Engineer: The target is bacterial ribosomal RNA large subunit methyltransferase H: MRFTVVAVGKLKERFWTDACAEYLKRLQPYAKTEVREIADVDPGRAGGVDAARDREGAAIVGALSPSSHVVLLAIDGKQRSSEGFSQRIDALKLNGASDIAFVIGGSDGVSAAVRQRADETLSFGPVTLPHNLARVVLLEQLYRAQKISRGEPYHK

The starting minibinder is: SIELEATIWNHDSLRDIRDLLRRYAAGDGDDELREQFHGFINLIEGFMQQLTDRIEELRREAQ

A model of the two together, with the target as the first chain:
């Protein structure tokens, strides 16, 4: 089982890179986890927000394996409890998923192509998190889901 | 409700991330980095407060 995180933008501050590195380290015993960063596209240089979104979307789709089960992080996506998220990952493994890919779009959201590629959506609720924080939250929630799946104590 | 449980989960995730980063910050002596850490911790705590307010609202709606 592999987790792939496709995220628009770079982490520029040590605060965020340290947090992500810690949860990536904690995930190593449970799943190979890779983060693929997509260059964010400046709407002013791309000829507008729609053009920037489309260019980011093409890069996102290009970073996804055709066989991956794709989960799009979206404010209007499906909310889950921690147990529900852990159970969904386990069900995907049992149904033969070898890679679960999570997509975190840019600040202006994602293109229609990315939405059409997504097999399901996930929401962190109605609060719009900055993209750097959303990446850390996703990795922490993946770690928590593995601890729940194994019946192991959560390491803080 | 599912929304209540999910909101609690997201709050607890933010709290655990904040606590981790506070432990990292406690070992650093650079004043500029320490101020940046305080700013980001305050950002996380702001989101935690929004989720706390939502949890209270959802509990009232369930009564």
């Amino acid at each position: 089982m592999r987790f792939t995180v496709v995220a628009v933008g770079k982490l520029k501050e040590r605060f965020w890179t340290d947090a992500c590195a810690e949860y990536l380290k904690r995930l190593q015993p449970y799943a190979k986890t890779e983060v693929r960063e997509i260059a964010d596209v400046d709407p002013g240089r791309a000829g507008g927000v729609d053009a920037a979104r489309d260019r980011e979307g093409a890069a996102i789709v290009g970073a996804l394996s055709p066989s991956s089960h794709v989960v799009l992080l979206a404010i209007d996506g499906k909310q889950r409890s921690s147990e529900g998220f852990s159970q969904r990952i386990d069900a995907l493994k049992l149904n033969g998923a070898s890679d679960i890919a999570f997509v975190i779009g840019g600040s202006d959201g994602v293109s229609a192509a990315v939405r059409q590629r997504a097999d399901e959506t996930l929401s962190f609720g109605p609060v719009t998190l900055p993209h750097n924080l959303a990446r850390v939250v996703l990795l922490e929630q993946l770690y928590r889901a593995q601890k729940i799946s194994r019946g192991e104590p959560y390491h803080k | 409700s599912i929304e209540l449980e999910a909101t609690i989960w997201n709050h607890d995730s933010l709290r655990d991330i904040r606590d981790l980063l506070r432990r990292y910050a406690a070992g650093d002596g650079d004043d500029e980095l320490r101020e940046q850490f305080h700013g980001f911790i305050n950002l996380i705590e702001g989101f935690m407060q929004q989720l706390t307010d939502r949890i209270e609202e959802l509990r009232r709606e369930a009564q």

Analyst: All structures and binding effects here are computed, not measured.

Engineer: If we change binder isoleucine 41 to arginine, should we expect an improvement?

Analyst: Yes, an improvement is expected, and this mutant becomes the parent. Ile41, in the binder's second helix, rests against target Phe15, while arginine finds no lasting partner. Elsewhere, binder Asp30 and Glu32 gain salt bridges to target Arg14, and binder Asp16 leaves target Tyr154. The benefit may therefore be indirect.

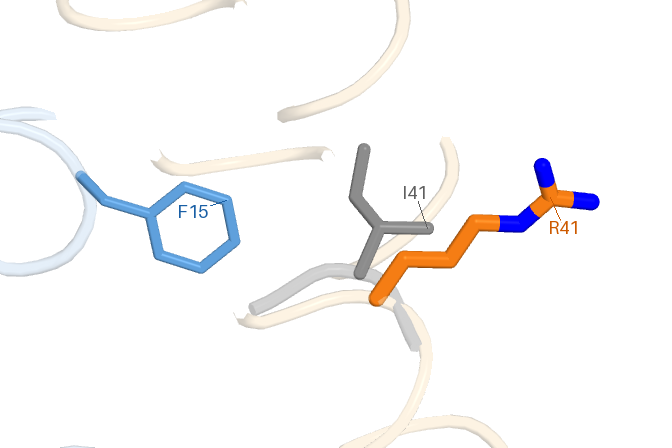
Isoleucine 41 to arginine beside target Phe15, with the old side chain gray, the new one orange and the target blue. In every panel, a dashed line is a polar contact in that particular model; the text follows the consensus of the predictions, so the two can differ.

Engineer: Is glutamate 3 to tyrosine, together with leucine 14 to tryptophan, an upgrade?

Analyst: No, a large predicted downgrade. In the parent's first helix, Glu3 only grazes target Gln79, while Leu14 makes a hydrophobic contact with target Leu133. The mutant cannot be placed reliably on the target. Tryptophan may be too bulky there, but the effects of the two edits cannot be separated.

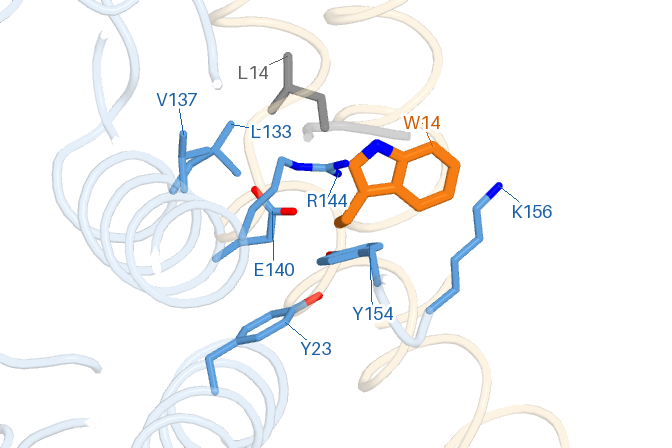
Leucine 14 to tryptophan, overlaid on the parent's pose near target Leu133, Val137 and Glu140.

Engineer: After serine 13 to histidine, does the binder attach better?

Analyst: No, it is predicted to attach far less well. Ser13, in the binder's first helix, hydrogen bonds to target Glu140 and Gln141. No dependable complex emerges with histidine. Although it can also form hydrogen bonds, its ring probably cannot fit where the small hydroxyl does.

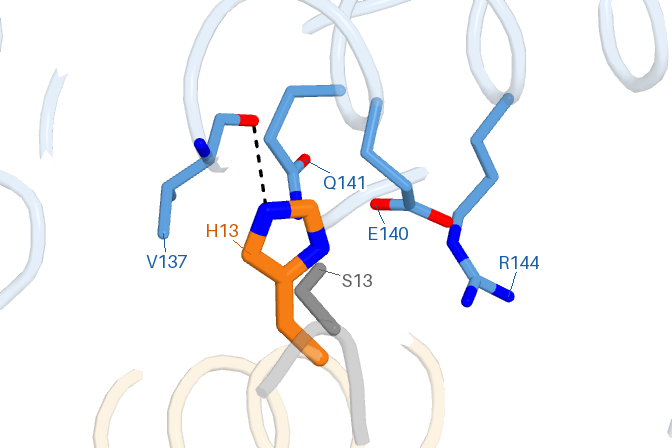
Serine 13 to histidine, with target Val137, Glu140, Gln141 and Arg144.

Engineer: Should we expect leucine 20 to glutamate to improve the binder?

Analyst: No, expect a steep decline. Binder Leu20, further along the first helix, lies against target Glu22 and Tyr23. The mutant's position is uncertain, but glutamate would plausibly sacrifice nonpolar contact with the tyrosine and bring a negative charge beside an acidic residue.

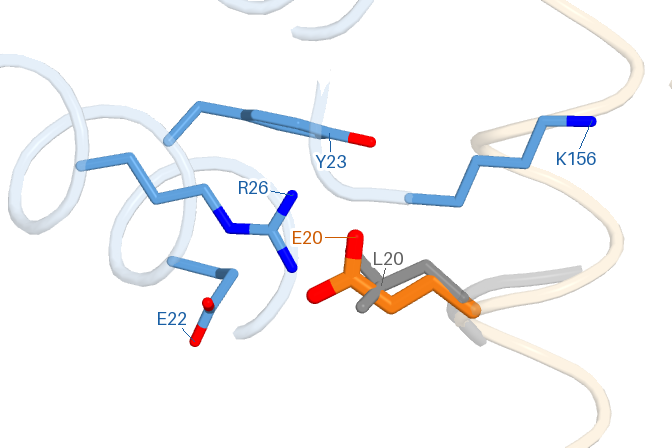
Leucine 20 to glutamate, overlaid on the parent's pose near target Glu22, Tyr23, Arg26 and Lys156.

Engineer: Is glutamine 50 to isoleucine an upgrade?

Analyst: No, the prediction is a severe downgrade. Gln50, in the binder's second helix, touches target Val127, and the mutant has no trustworthy bound arrangement. Isoleucine would seem a natural neighbor for valine, so the contacts do not explain this result.

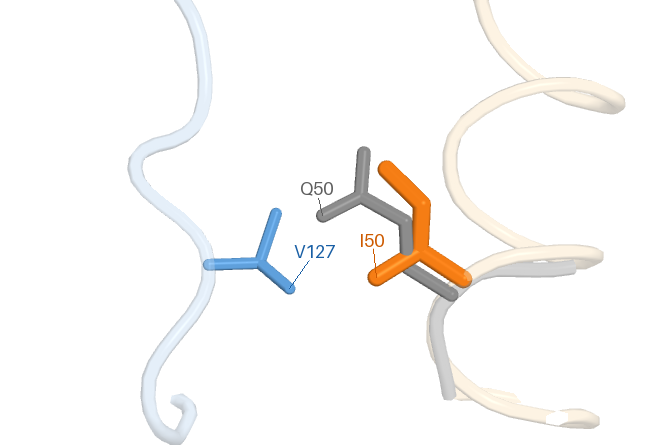
Glutamine 50 to isoleucine beside target Val127.

Engineer: Does the binder hold on better after aspartate 16 to proline?

Analyst: No, its predicted hold is much weaker. Binder Asp16 forms a salt bridge with target Arg144, despite sitting near the like charge of target Glu140. With proline, no clear binding mode appears. Proline removes the charge and lacks a backbone amide hydrogen, so it may both forfeit the bridge and distort the first helix.

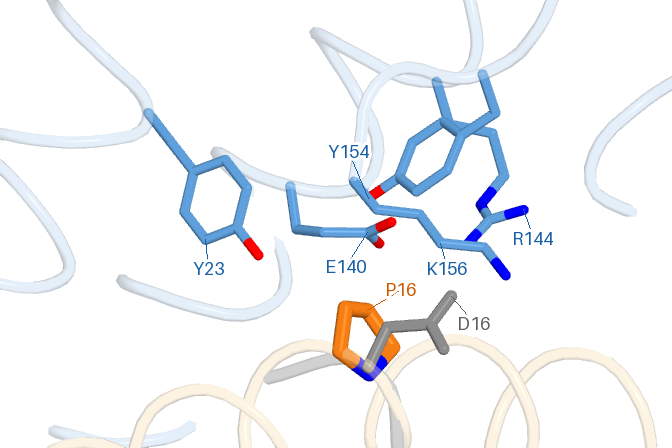
Aspartate 16 to proline near target Glu140, Arg144, Tyr154 and Lys156.

Engineer: If we change phenylalanine 40 to histidine, should the binder improve?

Analyst: Yes, improvement is expected, and this is the new parent. Phe40, in the binder's second helix, lies against target Glu13, Phe15 and Trp16. Histidine keeps the aromatic contacts and hydrogen bonds to the glutamate. A smaller, more polar ring may suit this partly charged patch better.

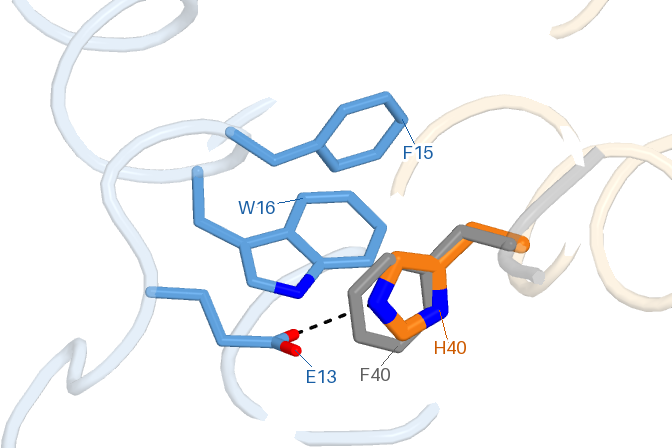
Phenylalanine 40 to histidine, with target Glu13, Phe15 and Trp16.

Engineer: Is tryptophan 9 to phenylalanine, combined with arginine 41 to isoleucine, an upgrade?

Analyst: Yes, a predicted upgrade, and both edits carry forward. In the binder's first helix, Phe9 gives up tryptophan's contact with target Arg80 but retains target Ser81, Ser82, Phe85, Gln141 and Arg144. The restored binder Ile41 meets target Phe15 again.

Among other shifts, binder Glu5 reaches target Ser81 and binder Asp16 regains target Tyr154, while binder Asp30 loses its salt bridge to target Arg14. The smaller ring may fit more comfortably, but neither edit is isolated in this parent, so the gain belongs to the pair.

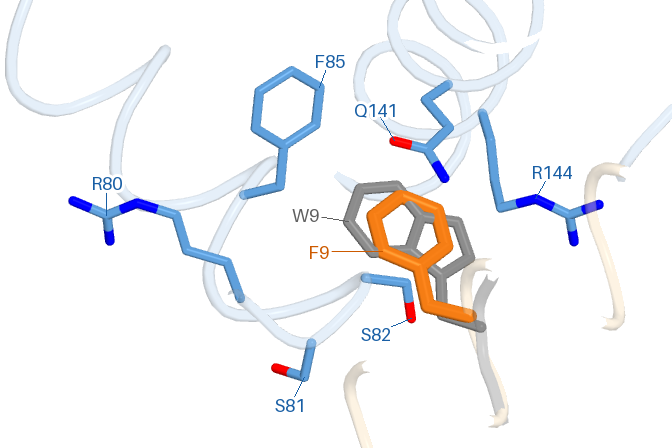
Tryptophan 9 to phenylalanine among target Arg80, Ser81, Ser82, Phe85, Gln141 and Arg144.

Engineer: After isoleucine 17 to tryptophan, does the binder attach better?

Analyst: No, modelled attachment is far worse. Ile17, in the binder's first helix, nestles among target Tyr23, Val136, Val137 and Glu140. The mutant finds no convincing placement. This largely hydrophobic site probably has room for a compact branched side chain but not for a double ring.

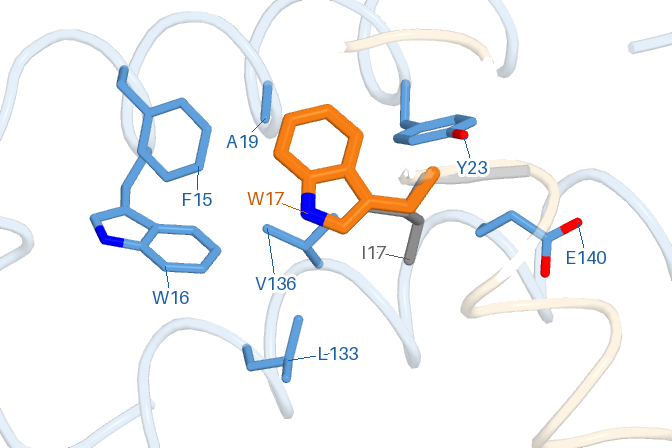
Isoleucine 17 to tryptophan near target Tyr23, Leu133, Val136 and Glu140.

Engineer: Should we expect a gain from leucine 51 to phenylalanine?

Analyst: No, expect no meaningful change, so the parent stays. Leu51, in the binder's second helix, just brushes target Val127. Phenylalanine makes fuller contact, but binder Phe47 loses its own contact with that valine. One ring appears to stand in for another.

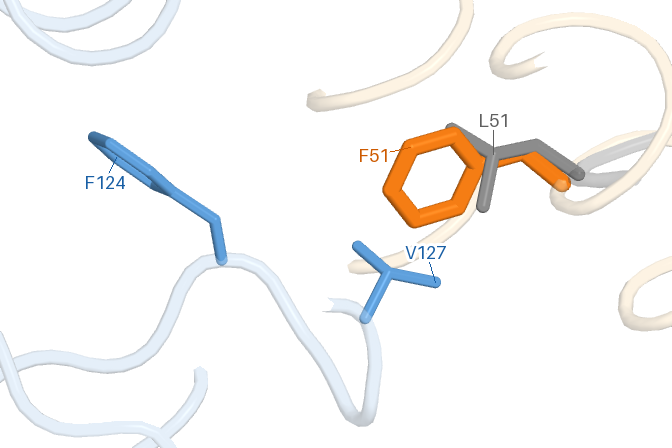
Leucine 51 to phenylalanine, with target Phe124 and Val127.

Engineer: Is leucine 14 to methionine an upgrade?

Analyst: No, more of a predicted sidegrade, and it is not kept. Binder Leu14 touches target Leu133, whereas methionine reaches target Leu129 and Val137 instead. A flexible side chain of similar size seems to trade hydrophobic contacts about evenly.

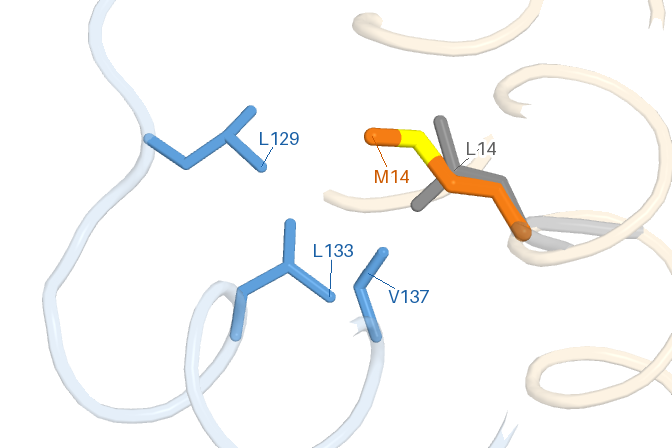
Leucine 14 to methionine among target Leu129, Leu133 and Val137.

Engineer: Does glutamate 5 to serine make the binder attach better?

Analyst: No, predicted attachment is about as before, and the parent keeps Glu5. Either side chain, early in the first helix, rests against target Ser81. That contact apparently needs neither glutamate's length nor its charge.

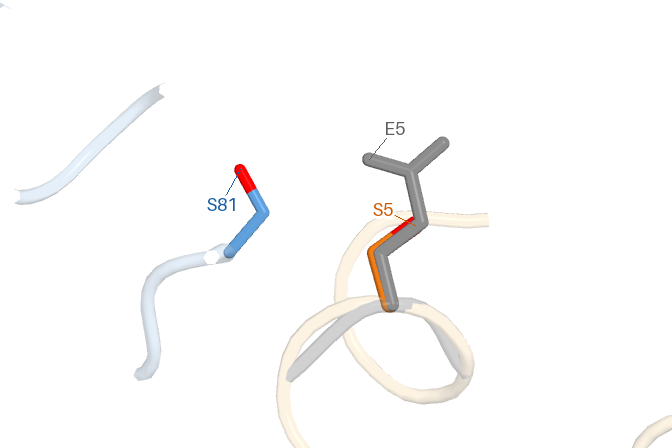
Glutamate 5 to serine beside target Ser81.

Engineer: If we change asparagine 10 to leucine and arginine 23 to glutamate, should we expect an improvement?

Analyst: No, expect little difference, and neither first-helix edit is retained. Binder Asn10 hydrogen bonds to target Gln141 and the backbone of target Phe124. Leucine loses those bonds but still touches the phenylalanine and adds target Val137. Binder Arg23 hydrogen bonds to the backbone of target Lys156 while lying near the positive target Arg26. Glutamate has no stable contact there, shedding both the bond and the likely repulsion.

Binder Ile2 and Leu51 also settle against target Gln79 and Val127, respectively, as binder Ala6 leaves target Arg80. Gains and losses may cancel, within each edit or between them.

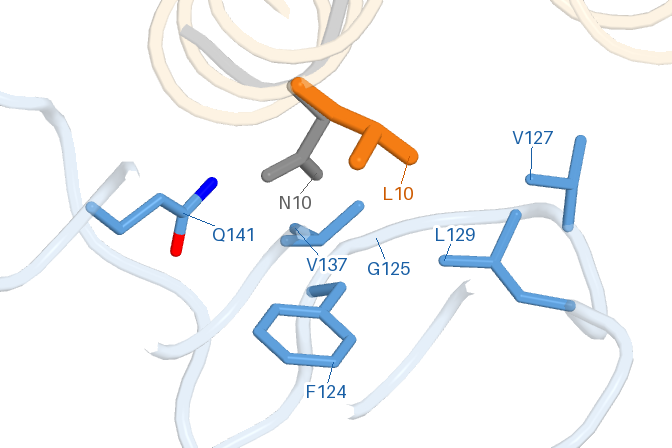
Asparagine 10 to leucine near target Phe124, Val137 and Gln141.

Engineer: Is isoleucine 8 to glutamine an upgrade?

Analyst: No, a computed sidegrade, which leaves the parent unchanged. Neither residue at this first-helix position engages the target consistently, which probably explains why swapping a nonpolar side chain for a polar one matters little.

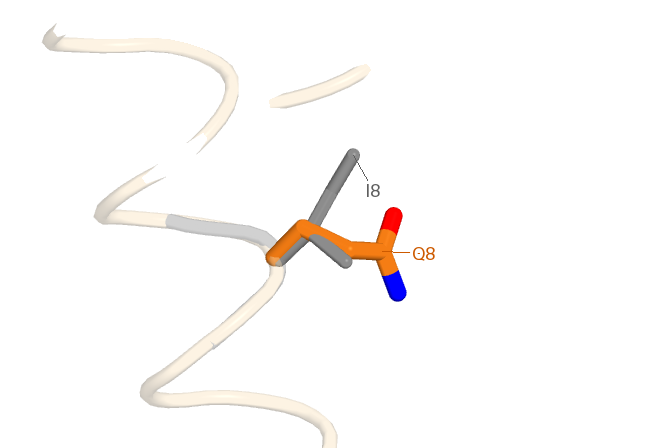
Isoleucine 8 to glutamine, with no target residue close enough to be drawn.

Engineer: After phenylalanine 9 to histidine, is attachment any better?

Analyst: No, it is predicted to be much the same, so binder Phe9 stays. Histidine keeps the contacts with target Ser81, Ser82, Phe85 and Gln141, loses target Arg144, and hydrogen bonds to the backbone of target Arg80 and Ser82. Those bonds may only repay the lost contact and the cost of taking a polar ring out of water.

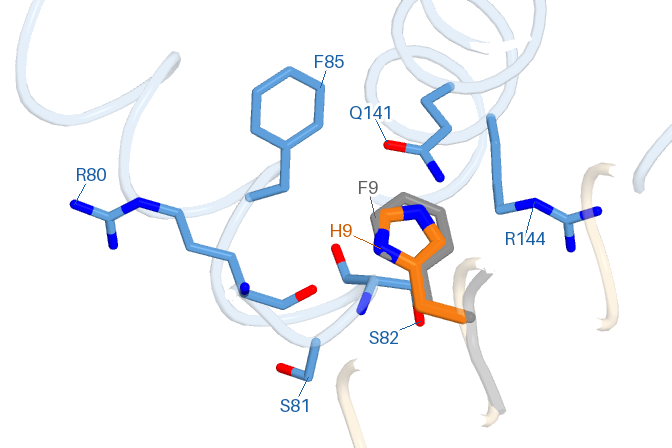
Phenylalanine 9 to histidine among target Arg80, Ser81, Ser82, Phe85, Gln141 and Arg144.

Engineer: Should aspartate 12 to threonine, along with leucine 14 to phenylalanine, improve the binder?

Analyst: No, expect a decline. Binder position 12, in the first helix, only skims target Arg144 with either residue. Binder Phe14 keeps target Leu133 and adds target Leu129 and Val137, and binder Arg15 gains a hydrogen bond to the backbone of target Lys156. However, binder Asp16 and Leu21 lose target Tyr154 and Ala19, respectively. The ring may nudge the helix out of place, though the threonine could also contribute.

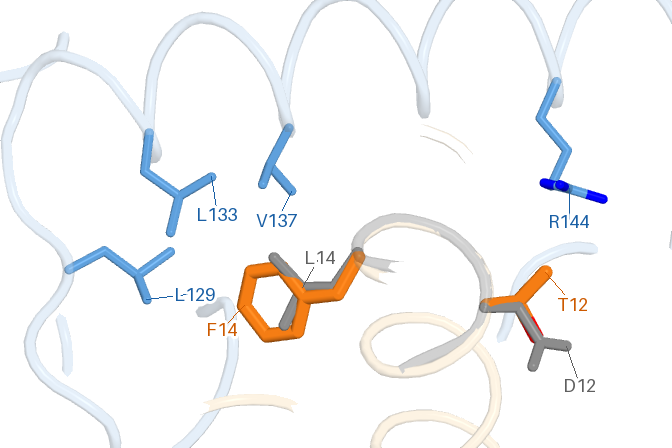
Leucine 14 to phenylalanine and aspartate 12 to threonine, with target Leu129, Leu133, Val137 and Arg144.

Engineer: Is histidine 40 to alanine an upgrade?

Analyst: Yes, a predicted upgrade, and it becomes the parent. Alanine still touches target Phe15 but gives up target Trp16 and the hydrogen bond to target Glu13. Binder Leu43 now meets that tryptophan, binder Gln36 replaces Ile41 against target Phe15, and binder Leu20 replaces Leu21 against target Ala19. A salt bridge from binder Asp28 to target Arg14 also disappears. Since each reduction in size at position 40 helps, less bulk may let its neighbors settle better.

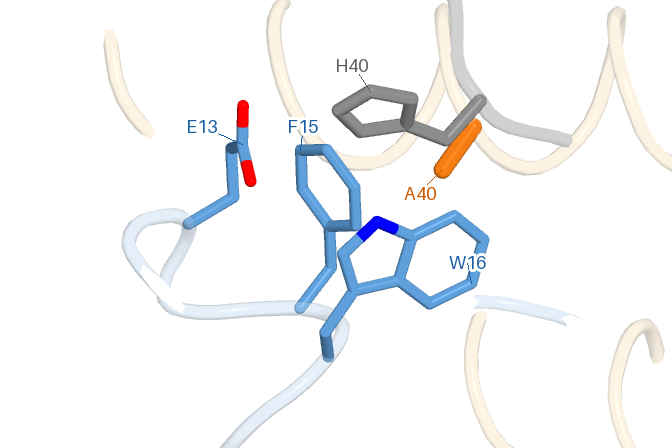
Histidine 40 to alanine, with target Glu13, Phe15 and Trp16.

Engineer: Which design is best overall?

Analyst: This last mutant, which is predicted to be far better than the start and has a confidently modelled interface. Its net edits are tryptophan 9 to phenylalanine and phenylalanine 40 to alanine, giving: SIELEATIFNHDSLRDIRDLLRRYAAGDGDDELREQFHGAINLIEGFMQQLTDRIEELRREAQ

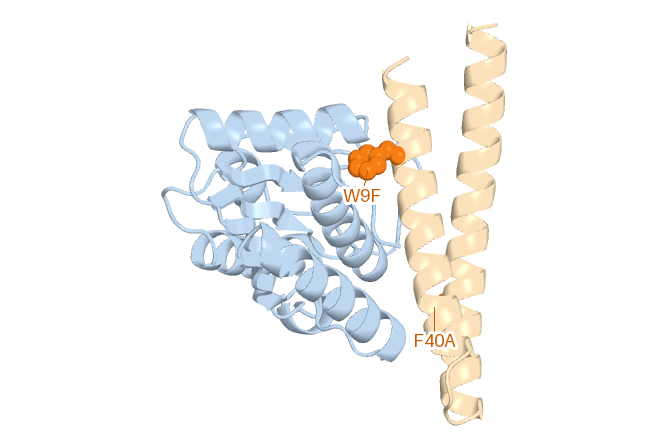
The final complex, with the target pale blue, the binder pale orange and the side chains that differ from the start as orange spheres.

Engineer: What does this target want from a binder?

Analyst: On the binder's first helix, the predictions favor a single ring, phenylalanine or histidine, at position 9 against target Phe85. They favor a small serine at 13 for target Glu140 and Gln141, and aspartate at 16 for target Arg144. Medium-sized hydrophobic side chains suit positions 14, 17 and 20, facing target Leu133, Val136, Val137 and Tyr23.

On the second helix, they favor a small residue at 40 beside target Phe15, with binder Phe37, Leu43, Ile44 and Phe47 covering the hydrophobic surface nearby. Glutamine is preferred to isoleucine at 50, for unclear reasons, while binder positions 5, 8 and 51 tolerate the alternatives tried.

The predictions argue against added bulk at 13 and 17, proline at 16 and negative charge at 20. Aromatic rings at 14 also look risky, although that evidence comes only from paired edits.